The target is the CENP-V/GFA domain-containing protein from Rhodobacterales.

Target sequence: MTQKYSGGCKCGNISYTVNGEVQWKVSCHCNWCQTSSGAAFRTFVLFNESDLEISGDTLKSYEDNGTEHGRPMINQFCSECGTQLGIKVPSMDARHIALGTLDQRKEIEIKDNIWWQESLDFVSFPSNSDVYKTGFWNGTGERILKP
Starting binder, a nanobody: DVQLVESGGGLVQAGGSLRVSCAASGRITDDSAMGWFRQAPGKEREFVAAIDLKHGITYYADSVKGRFTISRDSAKNTVYLQMNSLKPEDTAVYYCAATTDYDMWDFDDEDVYQYWGQGTQVTVSS

Predicted complex (target, then binder):
Amino acid sequence: MTQKYSGGCKCGNISYTVNGEVQWKVSCHCNWCQTSSGAAFRTFVLFNESDLEISGDTLKSYEDNGTEHGRPMINQFCSECGTQLGIKVPSMDARHIALGTLDQRKEIEIKDNIWWQESLDFVSFPSNSDVYKTGFWNGTGERILKP
Amino acid sequence: DVQLVESGGGLVQAGGSLRVSCAASGRITDDSAMGWFRQAPGKEREFVAAIDLKHGITYYADSVKGRFTISRDSAKNTVYLQMNSLKPEDTAVYYCAATTDYDMWDFDDEDVYQYWGQGTQVTVSS
């Protein structure tokens, strides 16, 4: 079995490996992603849960049962250094890994931007990006550029 | 102008397996999601499973996870629901649904699905 991806938190207490391919890579601009991260948007690389192995005893979860979208979302982070590792969506087979924690992050090109209707005005994206008003598949996007 | 037609329902003994399918007529693009809902007599319709056609990401209700598998035929706009280890509680009319507008927040919300089939009956005997 060959490890394809790896990463971890800033302090090194949490590490993970992935033996599998990237399923999807996306930036989400929704209000929940902004507030839950304290950033202008969150960027994720999705892997199958079964391909992901996480170790470290500082991994902590916060389950937000009152999300504005009406479902529980689980934020995972390092309790020692605060690094946000990603999100679990309980019914989903994929795991959202925060791009900034991935060792191979410079090899990842993000072309999909979802929930653009909630994006902050100063945010822009490369000209070859796809931009969606809400979820994956297009309500009407407020697109600056589309390939 | 999209029509969904379910098939493959029937009667099966508890512990058995059954495969239902949903064929789309009209234009279903790879930027769509398709899924399954079910409704037992006297109960509200509930989410079963969904798959996004572009990335193949699958979603399952807790009650079926590990027993049911949703899959797609990329060439023919058809999705399948393989139902294993069936229980009498799985008895319901199974509806296929499709949408071009969902994400991780609302994949199980029937209100976001734009197209619906007529349903196929699955009956699991004790």

The structures and binding outcomes described here all came from a structure prediction model, and none was measured in a laboratory. Residues are numbered sequentially along each chain.

The starting nanobody served as the first baseline. The first variant carried one edit, Asp30Asn, in CDR1. In the baseline, Asp30 had no steady contact with the target. The calculation showed essentially no change in predicted binding, and the baseline stayed as it was. Asn30 made no steady contact either, although binder Met104 in CDR3 lost its packing against target Met73. Removing a charge probably mattered little here because the side chain did not engage the target.

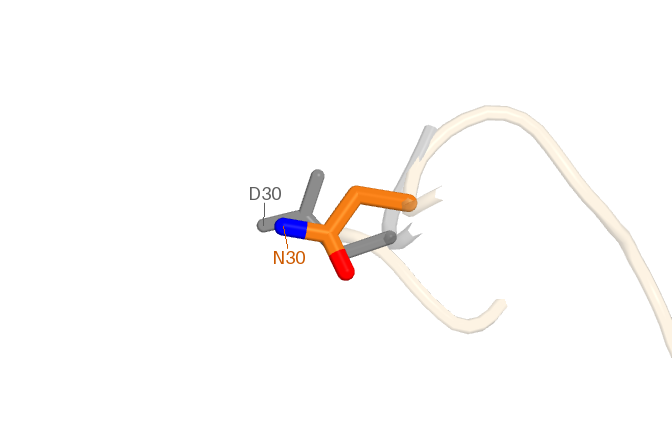
Close-up of Asp30Asn, with the old side chain in gray and the new one in orange; no target residue, which would be blue, is close enough to be drawn. Each close-up shows one of several predicted models, with close polar atoms joined by dashes; the text counts only contacts that most of the models share.

The next variant tested Tyr59Gln in CDR2. Baseline Tyr59 packed against target Met92. The edit was predicted to destabilize the complex, so it was not carried forward. Gln59 could not be placed with confidence, which leaves its new contacts unknown. A likely reason is that glutamine is polar and lacks the aromatic ring that had covered the greasy methionine.

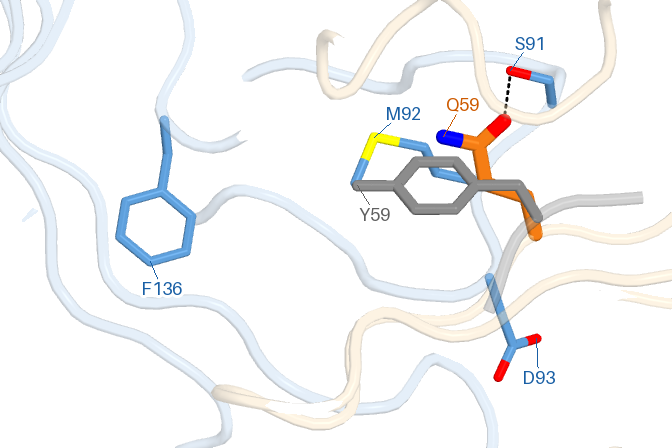
Close-up of Tyr59Gln with target residues Ser91, Met92, Asp93 and Phe136.

Two CDR2 edits came together next: Lys54Arg and Ile57Arg. Lys54 made only slight contact with target Tyr132, while Ile57 packed on target Trp24 and Met92. The pair was strongly disfavored by the calculation, and the baseline was kept. Neither arginine had a reliable predicted position. Lys54Arg preserved the charge, whereas Ile57Arg put a charge where an oily side chain had met oily neighbors; that may have contributed, but the pair does not separate the two effects.

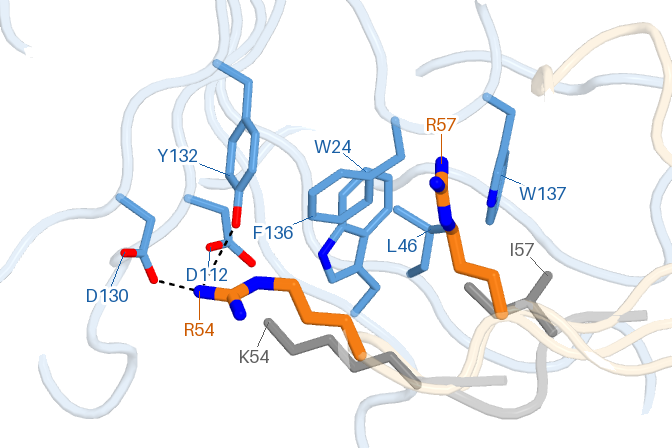
Close-up of Ile57Arg and Lys54Arg with target residues Trp24, Leu46, Asp112, Asp130, Tyr132, Phe136 and Trp137.

Another variant combined Asp52Thr in CDR2 with Thr100Lys and Asp108Gly in CDR3. Asp52 packed on target Trp137, Thr100 lightly touched target Trp137 and Asn138, and Asp108 formed a salt bridge with target Arg71. A large predicted loss followed, and none of the edits was kept. The new side chains were not confidently positioned. Glycine cannot replace the negative charge of Asp108, so a lost salt bridge is a plausible part of the explanation, though three edits changed at once.

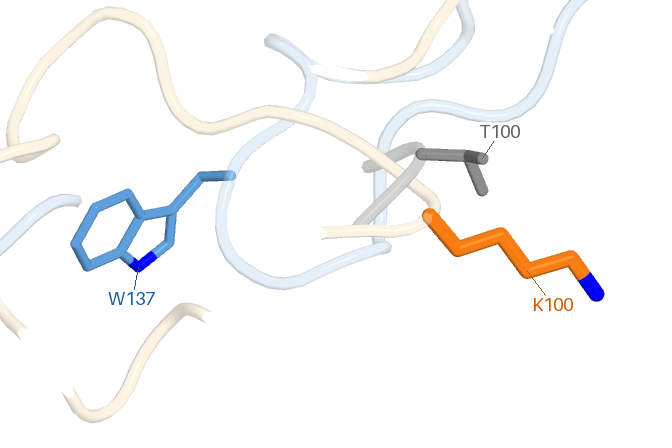
Close-up of Thr100Lys with target residue Trp137.

Asp101Ser and Asp108Ser, both in CDR3, were then tried together. Asp101 sat lightly against target Trp137, Asn138 and Gly139; Asp108 again held the salt bridge to target Arg71. This variant was expected to be a much weaker binder, and the baseline did not change. Its interface was too uncertain to read. Serine is uncharged, so the loss of the partner for Arg71 may have contributed, but the share due to Asp101Ser is unknown.

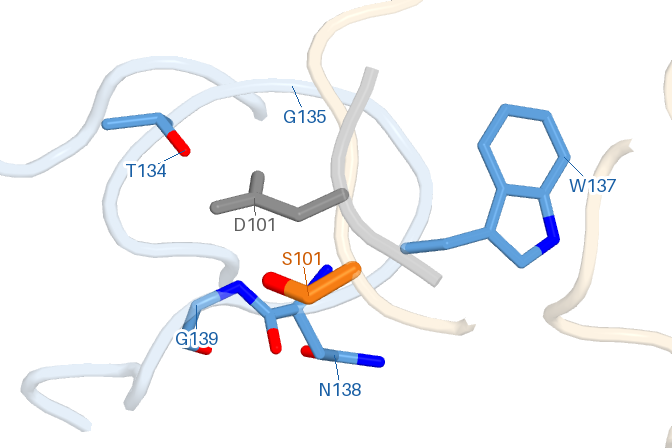
Close-up of Asp101Ser, with the variant laid onto the earlier design's pose, and target residues Thr134, Gly135, Trp137, Asn138 and Gly139.

The following variant paired Ile57Arg in CDR2 with Asp108Ser in CDR3. Their baseline partners were target Trp24 and Met92 for Ile57, and target Arg71 for Asp108. Again the complex was predicted to be greatly destabilized, and the edits were dropped. No trustworthy new contacts emerged. The pair gave up both an oily contact and a salt bridge, and either loss could have contributed.

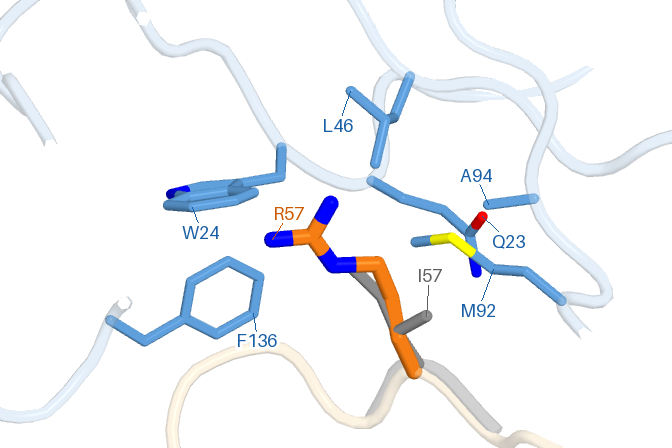
Close-up of Ile57Arg, with the variant laid onto the earlier design's pose, and target residues Gln23, Trp24, Leu46, Met92, Ala94 and Phe136.

Next came a single CDR2 edit, Thr58Gly. Thr58 paired with target Asp93 through a hydrogen bond between the two backbones. The variant was predicted to stabilize the complex and became the new baseline. Gly58 kept that backbone bond, which does not need a side chain. Elsewhere, binder Lys65 gained packing on target Pro90 and a hydrogen bond to the backbone of Met92, and binder Tyr102 packed on target Asn138. Met104 and Trp105 each lost a packing contact, with target Met73 and Trp115 respectively. Glycine's small size may have let the strand settle more favorably.

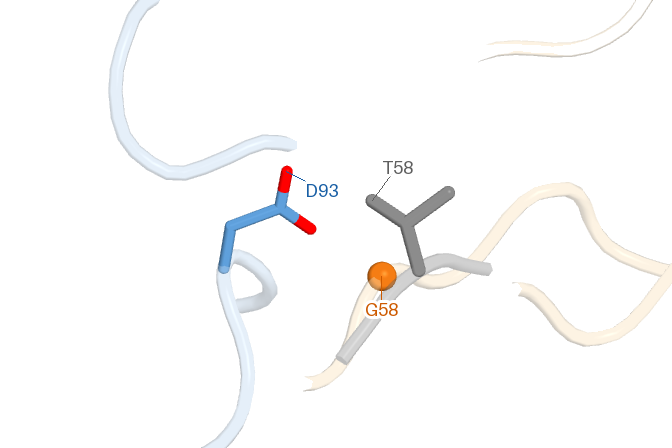
Close-up of Thr58Gly with target residue Asp93.

On this baseline, His55Arg in CDR2 was combined with Tyr102Phe in CDR3. His55 packed on target Trp24 and hydrogen-bonded to it; Tyr102 packed on target Asn138 and bonded to it through its own backbone. The calculation favored the pair, and both edits were carried forward. Arg55 now packed on target Trp24 and Phe136 and formed a salt bridge with target Asp112, while Phe102 packed on target Trp137. Opposite charges at Arg55 and Asp112 offer a likely reason for the predicted gain, but the contribution of Phe102 was not isolated.

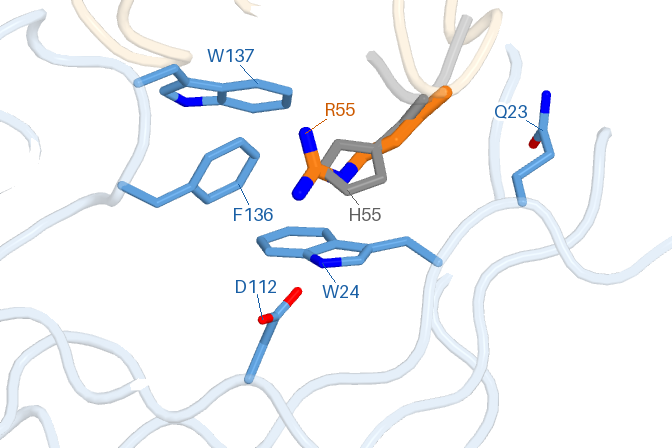
Close-up of His55Arg with target residues Gln23, Trp24, Asp112, Phe136 and Trp137.

Asp101Asn in CDR3 was tested alone. In the current baseline, the Asp101 side chain hydrogen-bonded to the backbone of target Gly139 and packed on that residue. Predicted binding was nearly level with the baseline, which was retained. Asn101 made only light contact with target Trp137, Asn138 and Thr140. The bond to Gly139 therefore seems to have contributed little to the predicted strength.

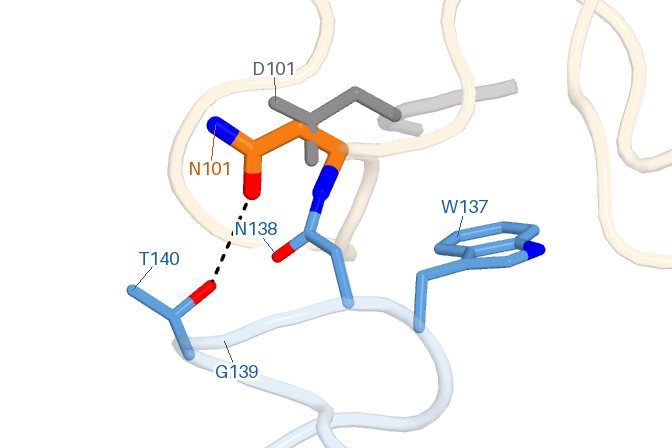
Close-up of Asp101Asn with target residues Trp137, Asn138, Gly139 and Thr140.

Asp101Asn then appeared with two more CDR3 edits, Asp103Ser and Asp106Thr. Asp101 had the Gly139 contacts just described, Asp103 lightly touched target Trp137, and Asp106 had no steady partner. No clear difference in binding was predicted, so the baseline stood. Ser103 packed on target Phe136 and Trp137, and Thr106 on Phe136, while Asn101 only grazed Asn138. Binder Phe102 lost its packing on target Trp137, which may have offset the new contacts.

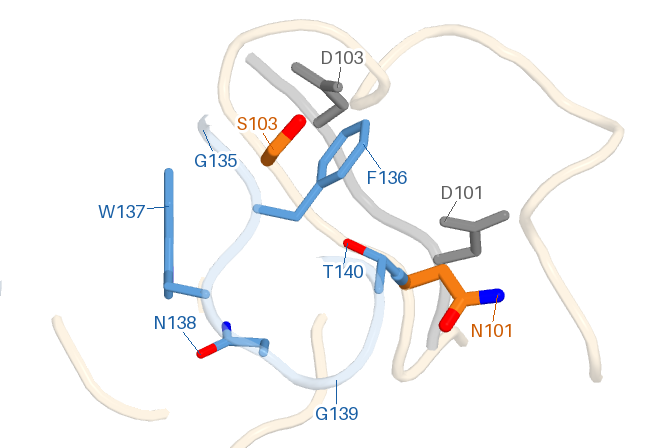
Close-up of Asp101Asn and Asp103Ser with target residues Gly135, Phe136, Trp137, Asn138, Gly139 and Thr140.

Tyr59Phe in CDR2 and Asp108Glu in CDR3 formed the next variant. Tyr59 packed on target Met92, and Asp108 held its salt bridge with target Arg71. The variant was expected to bind about as well as the baseline, which was left in place. Phe59 still packed on Met92 and also reached target Trp137; Glu108 kept the salt bridge. Both edits preserved the main chemistry, an aromatic ring at one position and a negative charge at the other, which probably explains the similar result.

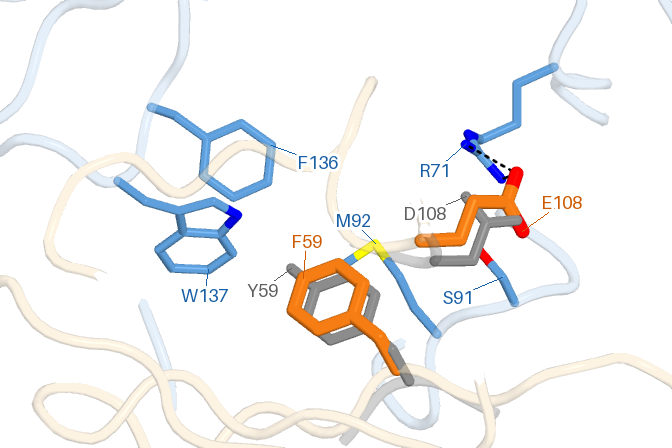
Close-up of Tyr59Phe and Asp108Glu with target residues Arg71, Ser91, Met92, Phe136 and Trp137.

Gly56Glu in CDR2 was joined by Asp106Thr and Val112Ile in CDR3. Gly56 lightly touched target Gln23; the other two had no steady target contact. The set gave a predicted loss and was not adopted. Glu56 still made only slight contact with Gln23, Thr106 came lightly against target His69 and Arg71, and Ile112 touched nothing. Binder Asp101 and Phe102 lost packing on target Gly139 and Trp137. Those losses may have contributed, but the contacts do not show which edit was responsible.

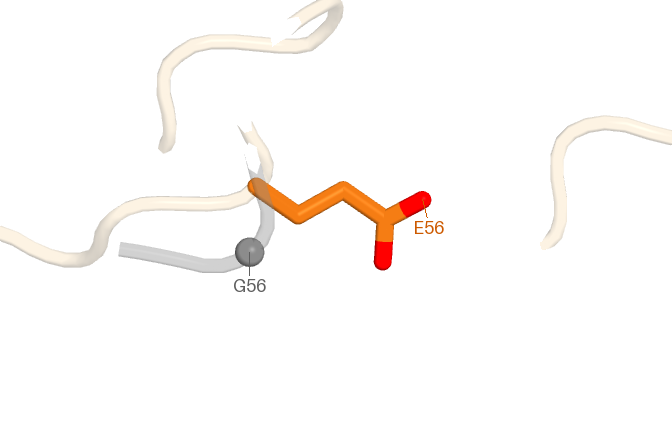
Close-up of Gly56Glu, with no target residue close enough to be drawn.

Three CDR3 edits followed: Trp105Leu, Phe107Ala and Asp108Ser. Trp105 packed on target His69, Arg71 and Met73, with a backbone hydrogen bond to Arg71. Phe107 packed on target Arg71 and Ser91, and Asp108 formed its salt bridge with Arg71. The combination was predicted to weaken binding severely, and the baseline remained. Its new contacts could not be assigned reliably. Together the edits removed two large aromatic side chains and a charge, so a broad loss of contact is a reasonable inference.

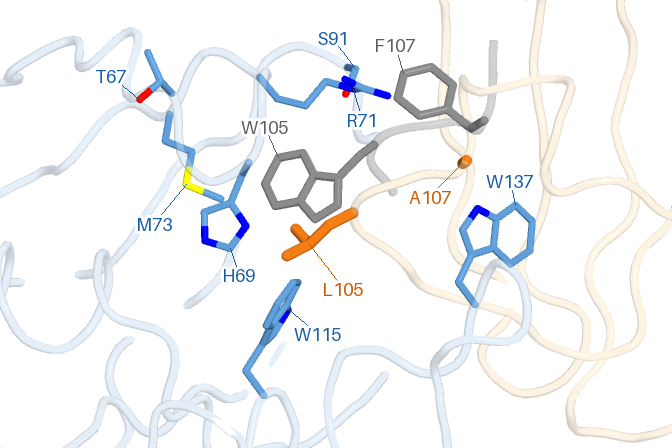
Close-up of Trp105Leu and Phe107Ala with target residues Thr67, His69, Arg71, Met73, Ser91, Trp115 and Trp137.

Another variant changed Arg55Lys in CDR2 and Phe102Tyr and Phe107Asp in CDR3. Arg55 packed on target Trp24 and Phe136 and paired with target Asp112; Phe102 packed on target Trp137; Phe107 packed on target Arg71 and Ser91. It was very strongly disfavored by the calculation, and no edit was retained. The model could not settle the new side chains. Lysine keeps a positive charge, so losing the aromatic ring at 107 may have mattered more, but this set cannot prove it.

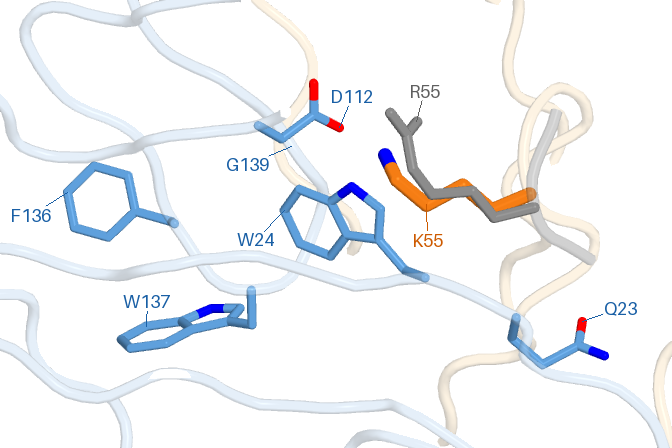
Close-up of Arg55Lys with target residues Gln23, Trp24, Asp112, Phe136, Trp137 and Gly139.

Arg55Tyr and Gly58Asp, both in CDR2, came next. Arg55 had the contacts listed above, and Gly58 made backbone hydrogen bonds with target Asp93. A steep predicted drop in binding left the baseline unchanged. Tyr55 packed on target Gln23, Trp24 and Phe136 and hydrogen-bonded to Trp24 and Asp112, but it lost the salt bridge. Asp58 kept a backbone bond to Asp93 while placing a second negative charge nearby. That repulsion is a likely contributor, alongside the lost salt bridge.

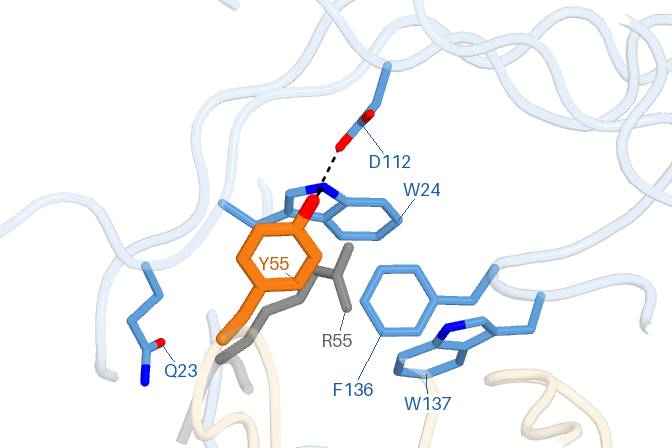
Close-up of Arg55Tyr with target residues Gln23, Trp24, Asp112, Phe136 and Trp137.

Asp103Ser, Asp106Thr and Val112Ile were combined in CDR3. Asp103 lightly touched target Trp137, and neither Asp106 nor Val112 had a steady target contact. This variant was expected to be a stronger binder, and all three edits entered the baseline. Ser103 packed on target Phe136, Thr106 lightly touched target Arg71, and Ile112 still touched nothing. Swapping a charged side chain for a small neutral one beside Phe136 may have helped, but the contacts do not fully explain the gain or divide it among the edits.

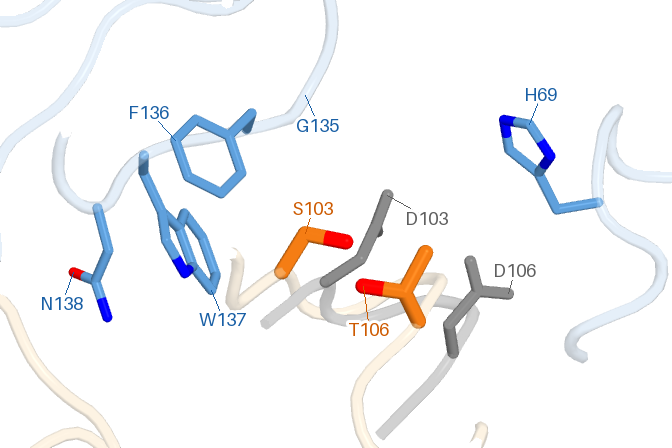
Close-up of Asp103Ser and Asp106Thr with target residues His69, Gly135, Phe136, Trp137 and Asn138.

On the updated baseline, Asp52Val and Tyr59Val in CDR2 were joined by Asp101Val in CDR3. Asp52 lightly touched target Trp137, Tyr59 packed on target Met92, and Asp101 grazed target Phe136 and Thr140. The complex was predicted to be much less stable, so the edits were discarded. Val52 packed on Trp137, but Val59 only brushed target Ser91 and Met92, and Val101 lightly met Gly139 and Thr140. The smaller, non-aromatic side chain at 59 may have been one cause among the three edits.

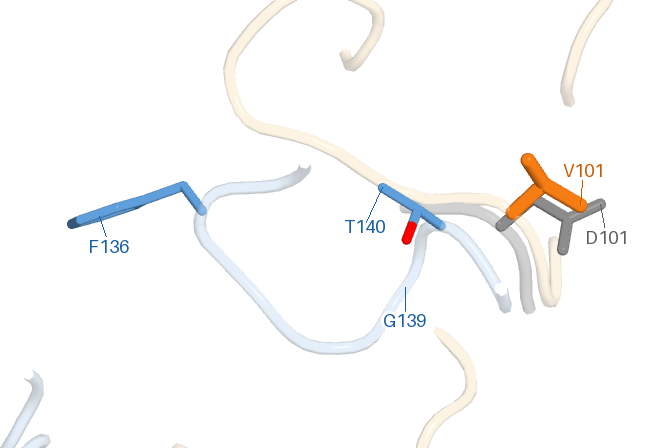
Close-up of Asp101Val with target residues Phe136, Gly139 and Thr140.

A further variant paired Asp101Gln with Phe102His in CDR3. Asp101 lightly touched target Phe136 and Thr140, and Phe102 lightly touched target Trp137. The calculation gave a large predicted loss, and the baseline was kept. Both new side chains made only light contact with Trp137. Binder Arg55 gained packing on target Phe136 but lost its salt bridge with target Asp112, and Gly58 lost a backbone hydrogen bond to target Asp93. Losing that charge pairing may explain part of the result.

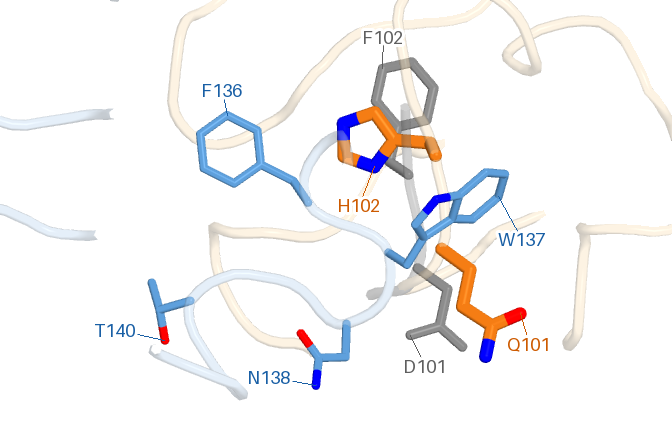
Close-up of Phe102His and Asp101Gln with target residues Phe136, Trp137, Asn138 and Thr140.

The best design overall was therefore the baseline carrying Thr58Gly, His55Arg, Tyr102Phe, Asp103Ser, Asp106Thr and Val112Ile. It was predicted to bind far more strongly than the starting nanobody, with a confidently modelled interface.

Final binder sequence: DVQLVESGGGLVQAGGSLRVSCAASGRITDDSAMGWFRQAPGKEREFVAAIDLKRGIGYYADSVKGRFTISRDSAKNTVYLQMNSLKPEDTAVYYCAATTDFSMWTFDDEDIYQYWGQGTQVTVSS

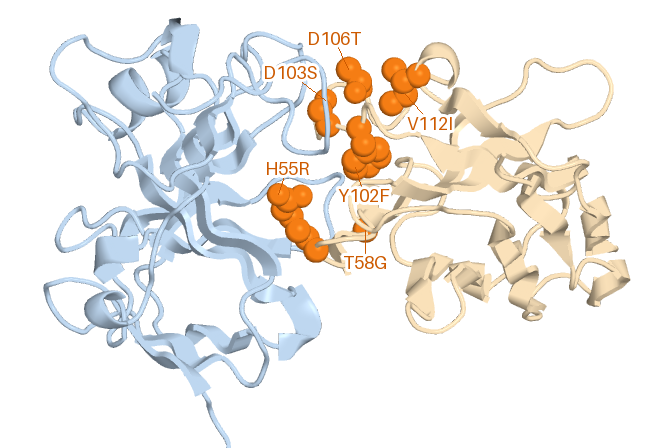
The whole final complex, with the target in pale blue, the binder in pale orange and the side chains that differ from the start as orange spheres.

For this target, the predictions favor a binder that matches a few distinct patches. In CDR2, position 55 appears to suit arginine, which can pack on target Trp24 and pair with Asp112; lysine and tyrosine appeared only in poorly ranked combinations. Position 57 favors an oily side chain such as isoleucine, since both sets containing arginine there fared badly. Glycine at 58 was the clearest single gain, and an added acid near target Asp93 is best avoided. Position 59 favors an aromatic ring over target Met92: phenylalanine was tolerated, glutamine alone was worse, and valine appeared in a losing set.

In CDR3, position 108 favors a negative charge facing target Arg71. Glutamate was tolerated, while all four sets with serine or glycine there lost heavily, always alongside other edits. Large aromatic residues at 105 and 107 are also the safer choice, though they were never tested singly. Phenylalanine at 102 belonged to a favorable pair, but its own effect is unresolved. Serine at 103 can pack on target Phe136, yet its benefit was not separated from the edits at 106 and 112. At 101, asparagine alone was neutral, which suggests that the precise contact made by aspartate is not essential.

Binder Tyr60, Lys65 and Met104 also contact the target in the final model, but they were never edited, so their importance remains untested.